This site poses a problem of mixed chemistry. On the strands of the target, the bacterial negative regulator of sigma-B, greasy side chains lie among hydroxyls and charges, so a binder must cover the former without leaving the latter short of partners. All structures and binding outcomes here are computational estimates, and none has been measured.

Target sequence: MRIPILKLYNYLLVSIQVDLDDQSAIDFQEDLLSNIHKSGATGVVIDLTSVEIIDSFIAKVLGEVVSMSDLMGGAKVVLTGIQLQSRLL

Starting design, a helical minibinder of 86 residues: SREKIFKMLQKLTLEELRDLLDLHFEAAAQGKSAKEILEYIEKNAKSEKGKEAVREQQKYIEENPGEKNQIQIFRLMIIAAIMEKQ

Co-folded model of the target and the binder:
């Protein structure tokens, strides 16, 4: 998938600009975890401000990034910009 | 360069970083464009160091006009600097 991941020093910075479908979320998870492993990043910021709806599957996929990052060496992951209405389901 | 901007943000206090982030969201809530958001932050930031970081971001945009998502990346850099201080 084509969600850009910017490396800046020991950080990976991601701004998600569109709502994710299931496959895009899985592709992003794999790409991000690969980048954490290869770069040795210690911090990851994922900005969801432009995402209006996060269903339970998308939330699970993003939450797995946090859990797996912990197992891989403990990179701190922050999800930011989650709108209150994104959990309507 | 983005490295220069991030180094400038890293020198700000937590309060100064939160000021920049609050102004960013305040301007965005008003429907301002990326250029207008940066102008708003530069005008209203409480610290001169905060204003200087914004001016460097404005210079970066002028030097790199084809790069997308520059205002979103600036917001991400502020958040990363905040995260680093915690």
């Amino acid at each position: 998938m084509r969600i850009p991941i910017l490396k800046l020093y020991n950080y990976l910075l991601v701004s998600i600009q569109v709502d994710l479908d299931d496959q895009s979320a899985i592709d992003f998870q794999e790409d991000l975890l690969s980048n954490i492993h290869k770069s040795g990043a210690t911090g990851v910021v994922i900005d969801l401000t432009s995402v209006e709806i996060i269903d339970s599957f998308i939330a699970k996929v993003l939450g797995e990034v946090v859990s797996m990052s912990d197992l891989m060496g403990g990179a701190k992951v922050v999800l930011t910009g989650i709108q209150l209405q994104s959990r309507l389901l | 360069s983005r490295e220069k901007i991030f180094k400038m943000l890293q020198k700000l206090t937590l309060e100064e970083l939160r000021d920049l982030l609050d102004l960013h969201f305040e301007a965005a809530a008003q429907g301002k464009s990326a250029k207008e958001i940066l102008e708003y932050i530069e005008k209203n930031a409480k610290s001169e160091k905060g204003k200087e970081a914004v001016r460097e971001q404005q210079k970066y945009i002028e030097e790199n006009p084809g790069e997308k998502n520059q205002i979103q990346i600036f917001r991400l850099m502020i958040i990363a600097a905040i995260m680093e201080k915690q």

The start has no reliable docked position. Every mutation is in the binder, and each step is made on, and compared with, the best design so far.

## Step 1

Phenylalanine 6 to glutamate and lysine 7 to asparagine, in helix 1, come with phenylalanine 25 to asparagine, in helix 2. None has known contacts. Once these mutations are made, the predicted interaction is undermined. Docking remains uncertain, so the start stays.

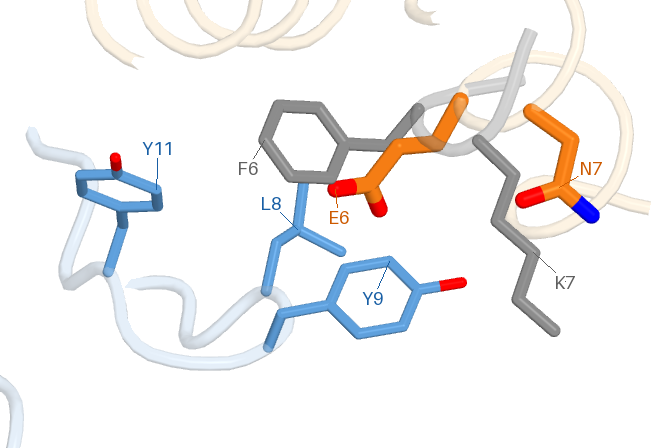
Phenylalanine 6 to glutamate and lysine 7 to asparagine beside target Leu8, Tyr9 and Tyr11, with old side chains gray, new ones orange and target residues blue. Dashes in these pictures mark polar contacts in a single prediction; the text counts only contacts that most of the models share.

## Step 2

Glutamine 72 to lysine adds a charge to helix 5, at a position with no established partner. The computed call is that binding is down. No dependable pose explains why, and the mutation is dropped.

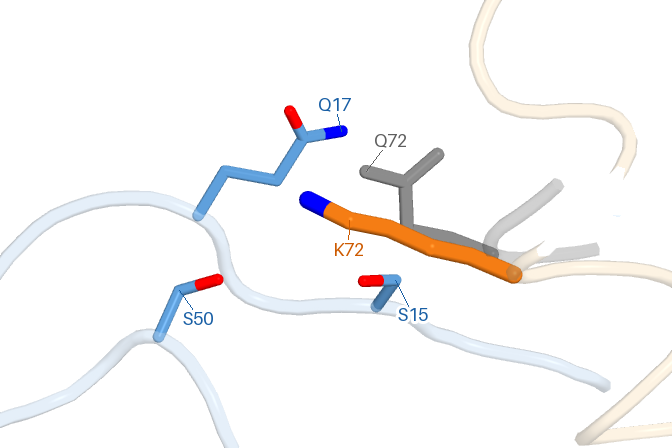
Glutamine 72 to lysine, with target Ser15, Gln17 and Ser50.

## Step 3

Phenylalanine 25 to valine, arginine 75 to glutamate in helix 5, and glutamine 86 to lysine at the tail alter three residues of unknown contacts. Together they weaken predicted binding. The complex is still unresolved, and none is kept.

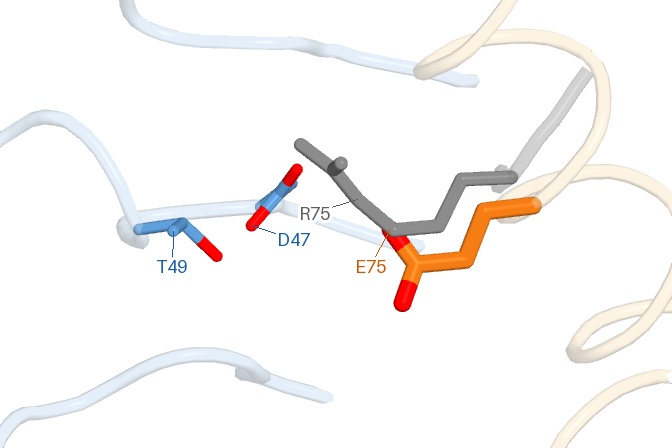
Arginine 75 to glutamate, with target Asp47 and Thr49.

## Step 4

Glutamate 3 to aspartate shortens an acid in helix 1, while arginine 75 to glutamate reverses a charge. Neither has an assigned partner. What happens to modelled binding is that it goes down. No trustworthy pose emerges, and the start stands.

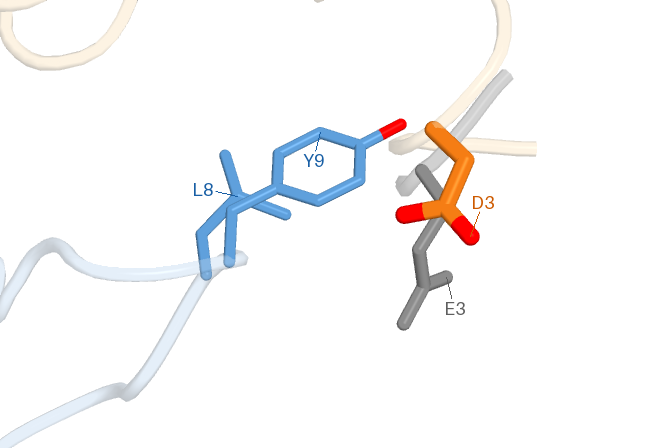
Glutamate 3 to aspartate, with target Leu8 and Tyr9.

## Step 5

Phenylalanine 6 to isoleucine, arginine 75 to glutamate and isoleucine 79 to threonine alter the unplaced helices 1 and 5. This variant is predicted to bind worse and is discarded, its docking unsettled. Glu75 has appeared in three losing variants, but never alone.

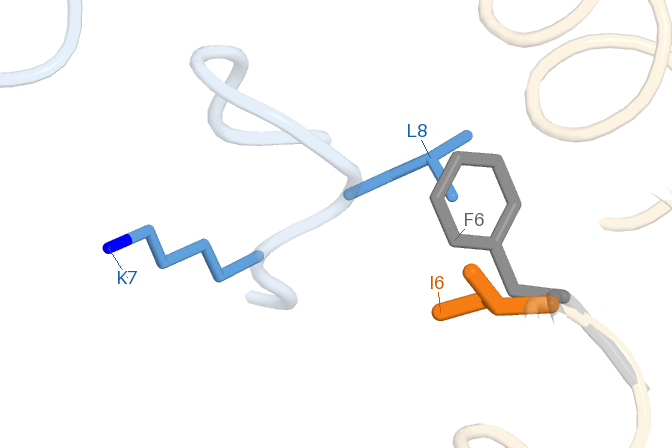
Phenylalanine 6 to isoleucine, with target Lys7 and Leu8 and the old binder laid onto the new pose.

## Step 6

Arginine 2 to glutamate and phenylalanine 6 to histidine change helix 1, whose contacts are still unknown. If both are made, binding is expected to be poorer. There is again no firm geometry to interpret, and the start remains.

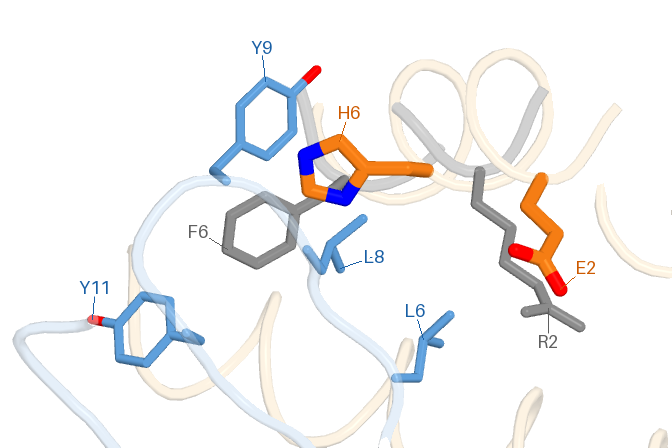
Arginine 2 to glutamate and phenylalanine 6 to histidine, with target Leu6, Leu8, Tyr9 and Tyr11.

## Step 7

Asparagine 69 to leucine, isoleucine 79 to valine and glutamate 84 to aspartate all lie on helix 5, as yet unplaced. Once they are made, the predicted interaction is strengthened, and all three are carried forward.

A credible pose appears. Leu69 rests against target Gln17, Val79 meets target Val45, and Asp84 hydrogen-bonds to target Tyr11. Shorter side chains at 79 and 84 may let the helix settle onto the strands, though no single mutation can be credited.

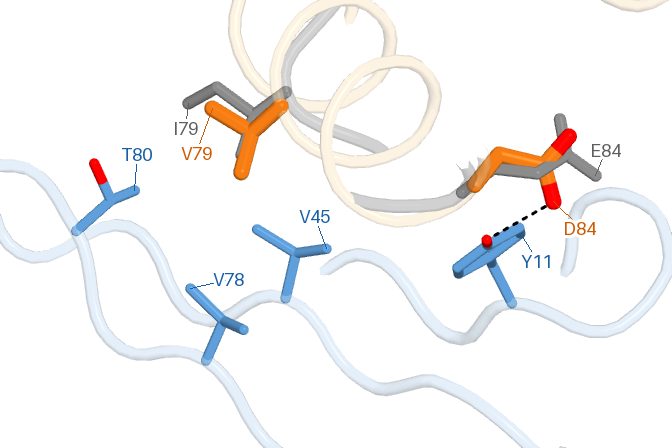
Isoleucine 79 to valine and glutamate 84 to aspartate, with target Tyr11, Val45, Val78 and Thr80.

## Step 8

Arginine 2 to glutamine replaces a side chain lying against target Leu6. Here the computed call is that binding is down. Gln2 only grazes that leucine, suggesting that arginine's longer carbon stem gives useful cover. Arg2 stays.

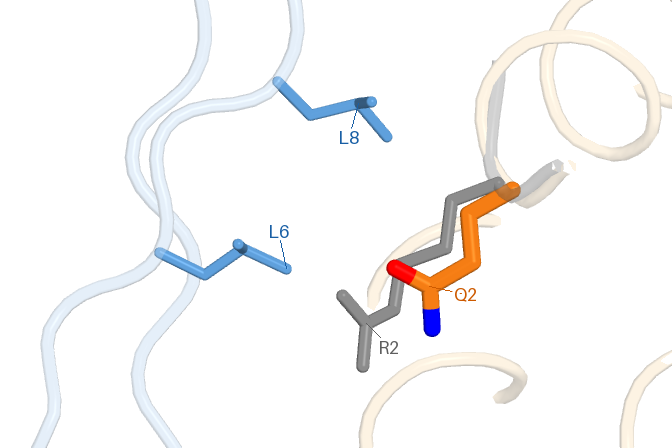
Arginine 2 to glutamine, with target Leu6 and Leu8.

## Step 9

Glutamine 72 to lysine returns, now with Gln72 resting on target Ser15. The mutation weakens predicted binding and is set aside. The pose becomes unreliable, so contacts offer no explanation.

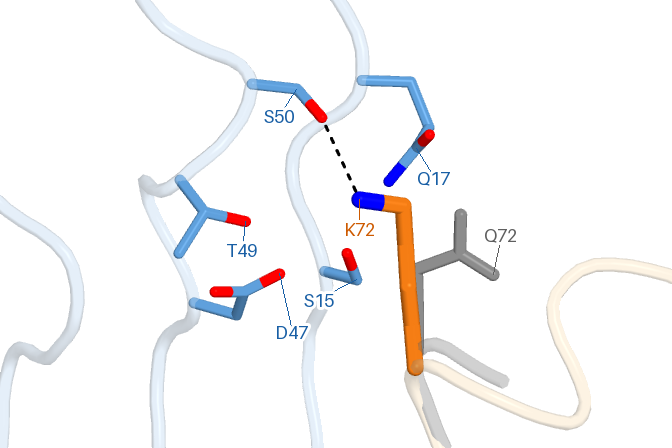
Glutamine 72 to lysine, with target Ser15, Gln17, Asp47, Thr49 and Ser50.

## Step 10

Leucine 69 to glutamine, glutamine 72 to tyrosine and methionine 83 to tryptophan come together. On the target, the first old residue touches Gln17, the second Ser15, and the third Tyr11, Lys76 and Val78. What happens to modelled binding is that it goes down, and none is kept.

Docking turns uncertain. Two new rings may crowd the interface, but their effects cannot be separated from the loss of Leu69.

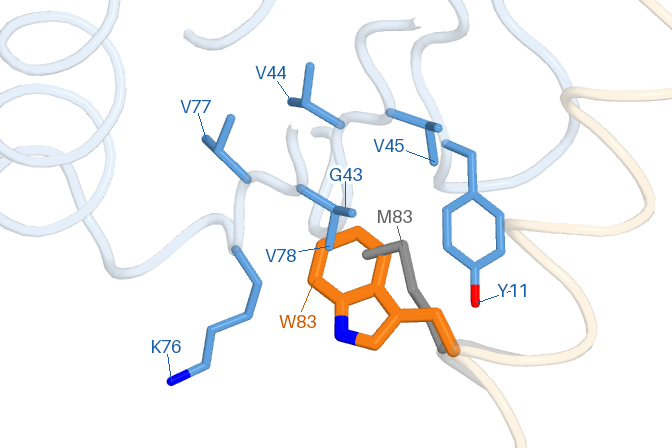
Methionine 83 to tryptophan, with target Tyr11, Val45, Lys76 and Val78 among the residues drawn.

## Step 11

Leucine 76 to threonine changes the middle of helix 5, where the leucine touches target Leu13, Val14, Ser15, Val45 and Asp47. This variant is predicted to bind far better and becomes the best design so far.

Thr76 keeps just the hydrophobic partners Leu13 and Val45. Leucine was plausibly too bulky, pressing carbon against polar Ser15 and Asp47, whereas threonine can offer a methyl group in less space. Touching more residues need not mean fitting better.

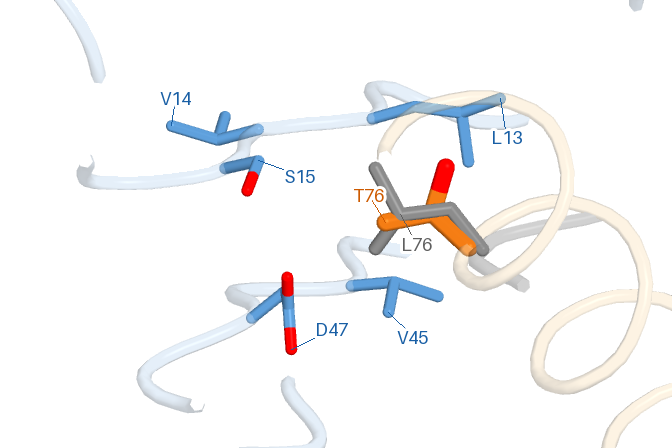
Leucine 76 to threonine, with target Leu13, Val14, Ser15, Val45 and Asp47.

## Step 12

Arginine 2 to glutamine is paired with proline 65 to glycine. Arg2 leans on target Leu6, while Pro65, in a loop, has no lasting target contact. If both are made, binding is expected to be much poorer, so neither is retained.

Gln2 merely brushes target Leu6 and Leu8, and Gly65 finds no steady partner. Binder Gln72 and Arg75 gain hydrogen bonds to target Ser50 and Thr49, respectively, and Thr76 reaches target Asp47, without rescuing the design. Glycine may loosen the loop, adding to the cost seen for Gln2 alone.

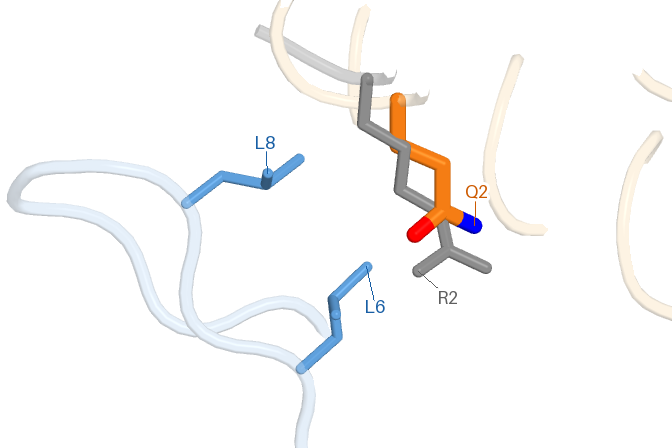
Arginine 2 to glutamine, with target Leu6 and Leu8.

## Step 13

Leucine 69 to phenylalanine accompanies aspartate 84 to alanine. Leu69 touches target Gln17, and Asp84 both contacts and hydrogen-bonds to target Tyr11. Once these mutations are made, the predicted interaction is severely undermined, and both are dropped.

Phe69 still meets Gln17, but Ala84 hardly reaches Tyr11. That tyrosine also loses its contact with binder Met83 and its hydrogen bond to the backbone of binder Ala80. This points to the missing carboxylate, although Phe69 may contribute.

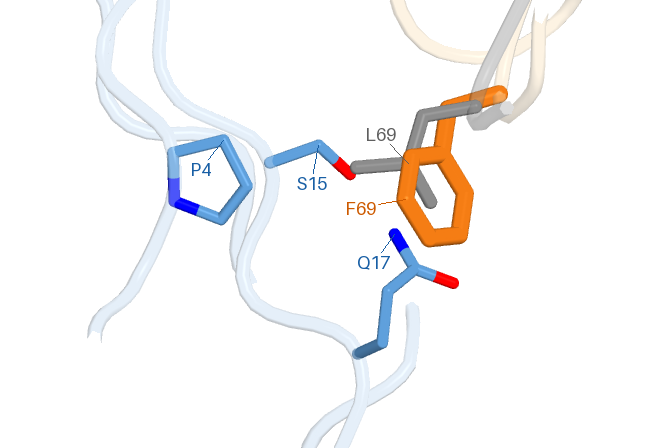
Leucine 69 to phenylalanine, with target Pro4, Ser15 and Gln17.

## Step 14

Phenylalanine 6 to isoleucine comes with methionine 83 to valine. Phe6 covers target Leu8, Tyr9 and Tyr11, while Met83 spans target Tyr11, Lys76 and Val78. The computed call is that binding is sharply down, and neither is kept.

Ile6 retains its partners, but Val83 reaches only Val78, and the backbone hydrogen bond from binder Ala80 to Tyr11 disappears. New hydrogen bonds from binder Lys7 and Gln10 to target Tyr9 and Tyr11 do not compensate. Valine is probably too short, though losing the ring at 6 may matter too.

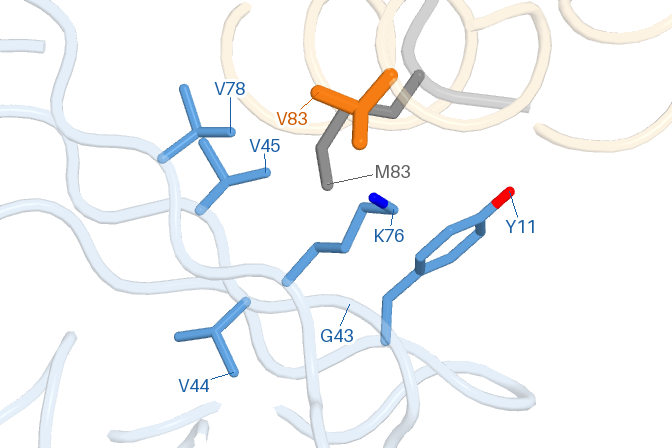
Methionine 83 to valine, with target Tyr11, Val45, Lys76 and Val78 among the residues drawn.

## Step 15

Phenylalanine 25 to glutamine joins glutamine 72 to lysine. Phe25 skims target Thr49 and Gly81, and Gln72 lies on target Ser15. The pair greatly strengthens predicted binding and is carried forward.

Gln25 makes no persistent contact, while Lys72 hydrogen-bonds to Thr49. Binder Arg75 gains a hydrogen bond to target Thr80 as Val79 loses touch with it. Lys72 alone fared worse twice, so any benefit seems to depend on context. Removing the ring at 25, or the earlier Thr76, may let it reach this polar patch.

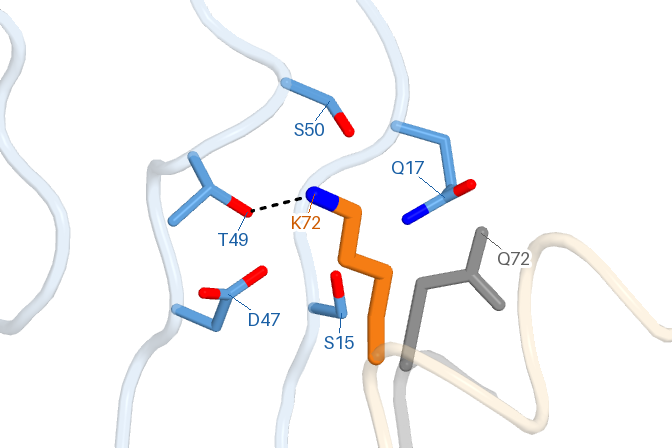
Glutamine 72 to lysine, with target Ser15, Gln17, Asp47, Thr49 and Ser50.

## Step 16

Aspartate 84 to tryptophan replaces a residue that nestles against target Tyr11 and makes side-chain and backbone hydrogen bonds with it. What happens to modelled binding is that it falls steeply, so Asp84 stays. No reliable pose survives. The bulky indole presumably cannot stand in for a compact hydrogen-bond acceptor.

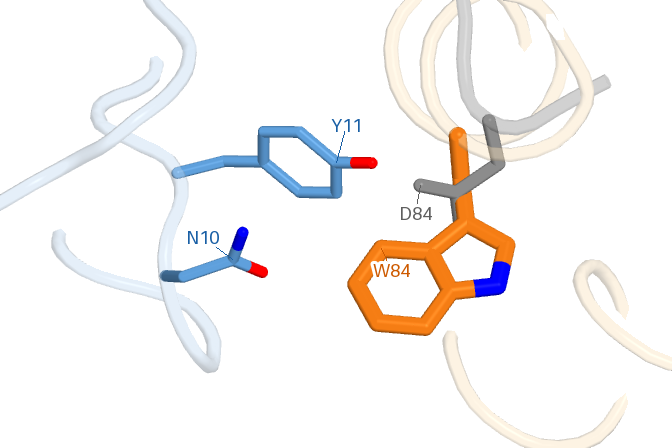
Aspartate 84 to tryptophan, with target Asn10 and Tyr11.

## Step 17

Arginine 2 to isoleucine comes with threonine 76 to phenylalanine. Arg2 now only grazes target Leu6 and Leu8, while Thr76 sits on target Leu13 and Val45. This variant is predicted to bind far worse and is discarded.

Its docking is unresolved. Crowding at 76 would fit threonine's advantage over leucine, but Ile2 cannot be excluded as a cause.

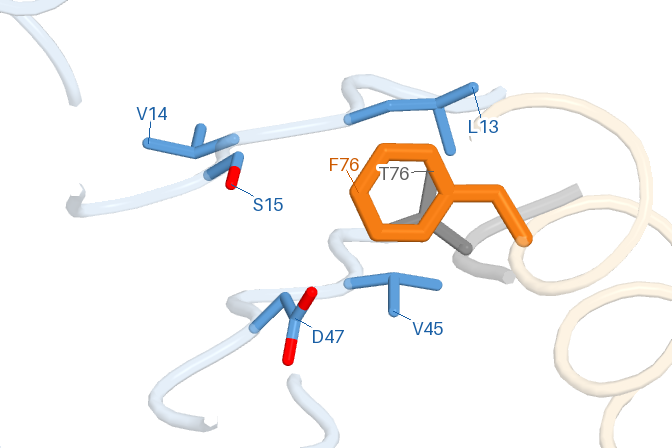
Threonine 76 to phenylalanine, with target Leu13, Val14, Ser15, Val45 and Asp47.

## Step 18

Phenylalanine 6 to valine is combined with valine 79 to tyrosine. Phe6 lies across target Leu8, Tyr9 and Tyr11, and Val79 meets target Val45. If both are made, binding is expected to be much poorer, and neither is adopted.

The binder loses its defined position. Shrinking residue 6 could leave a gap, and enlarging residue 79 could push helix 5 off the strands.

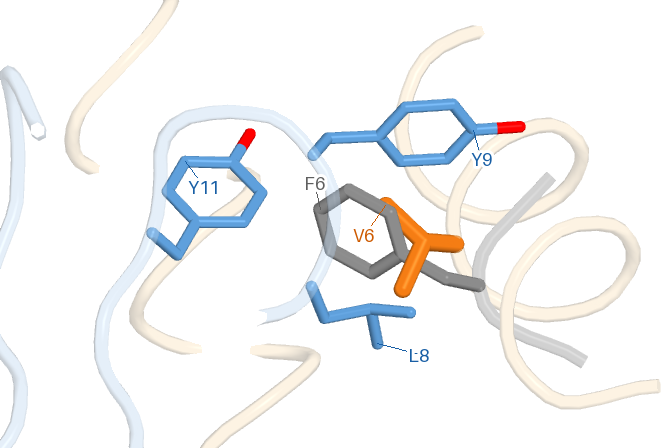
Phenylalanine 6 to valine, with target Leu8, Tyr9 and Tyr11.

## What the target wants

The overall best comes from step 15, carrying Gln25, Leu69, Lys72, Thr76, Val79 and Asp84. It has a confidently modelled interface and is predicted to bind far better than the start.

Final design: SREKIFKMLQKLTLEELRDLLDLHQEAAAQGKSAKEILEYIEKNAKSEKGKEAVREQQKYIEENPGEKLQIKIFRTMIVAAIMDKQ

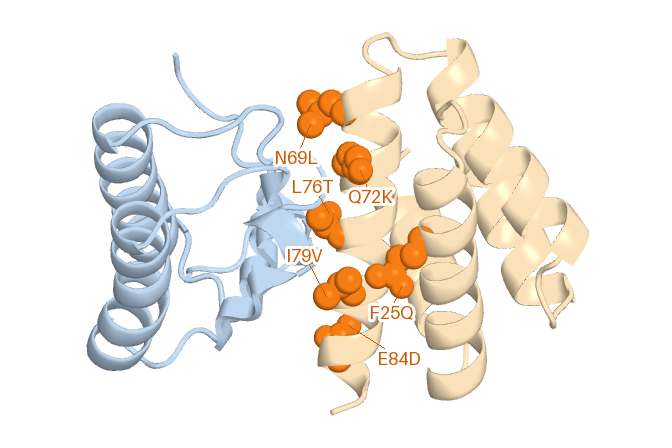
The whole final complex, with the target pale blue, the binder pale orange and side chains that differ from the start as orange spheres.

The predictions favor a helix laid across the strands, with compact Thr76 and Val79 over the target's Leu13 and Val45 patch. Around them, binder Ile73 covers target Leu6 and Leu13, Met77 meets target Leu8, and Leu69 rests on target Gln17. Long, flexible Met83 reaches target Tyr11, Val45, Lys76 and Val78.

Target Tyr11 appears to want both packing and hydrogen bonds, supplied by the binder's short, acidic Asp84, the backbone of Ala80 and the ring of Phe6. That ring also covers target Leu8 and Tyr9, helped by Glu3 and, on Tyr9, binder Lys7.

At the polar patch, the models favor long basic side chains. Binder Arg75 forms a salt bridge with target Asp47 and a hydrogen bond with target Thr80, while Lys72 bonds to target Thr49 in the design that also has Gln25 and Thr76.

The clearest predicted liabilities, each tested alone, are leucine at 76, tryptophan at 84 and glutamine at 2. Combined mutations also caution against large rings at 76, 79 and 83, an acid at 75, and shortening Phe6, Met83 or Asp84.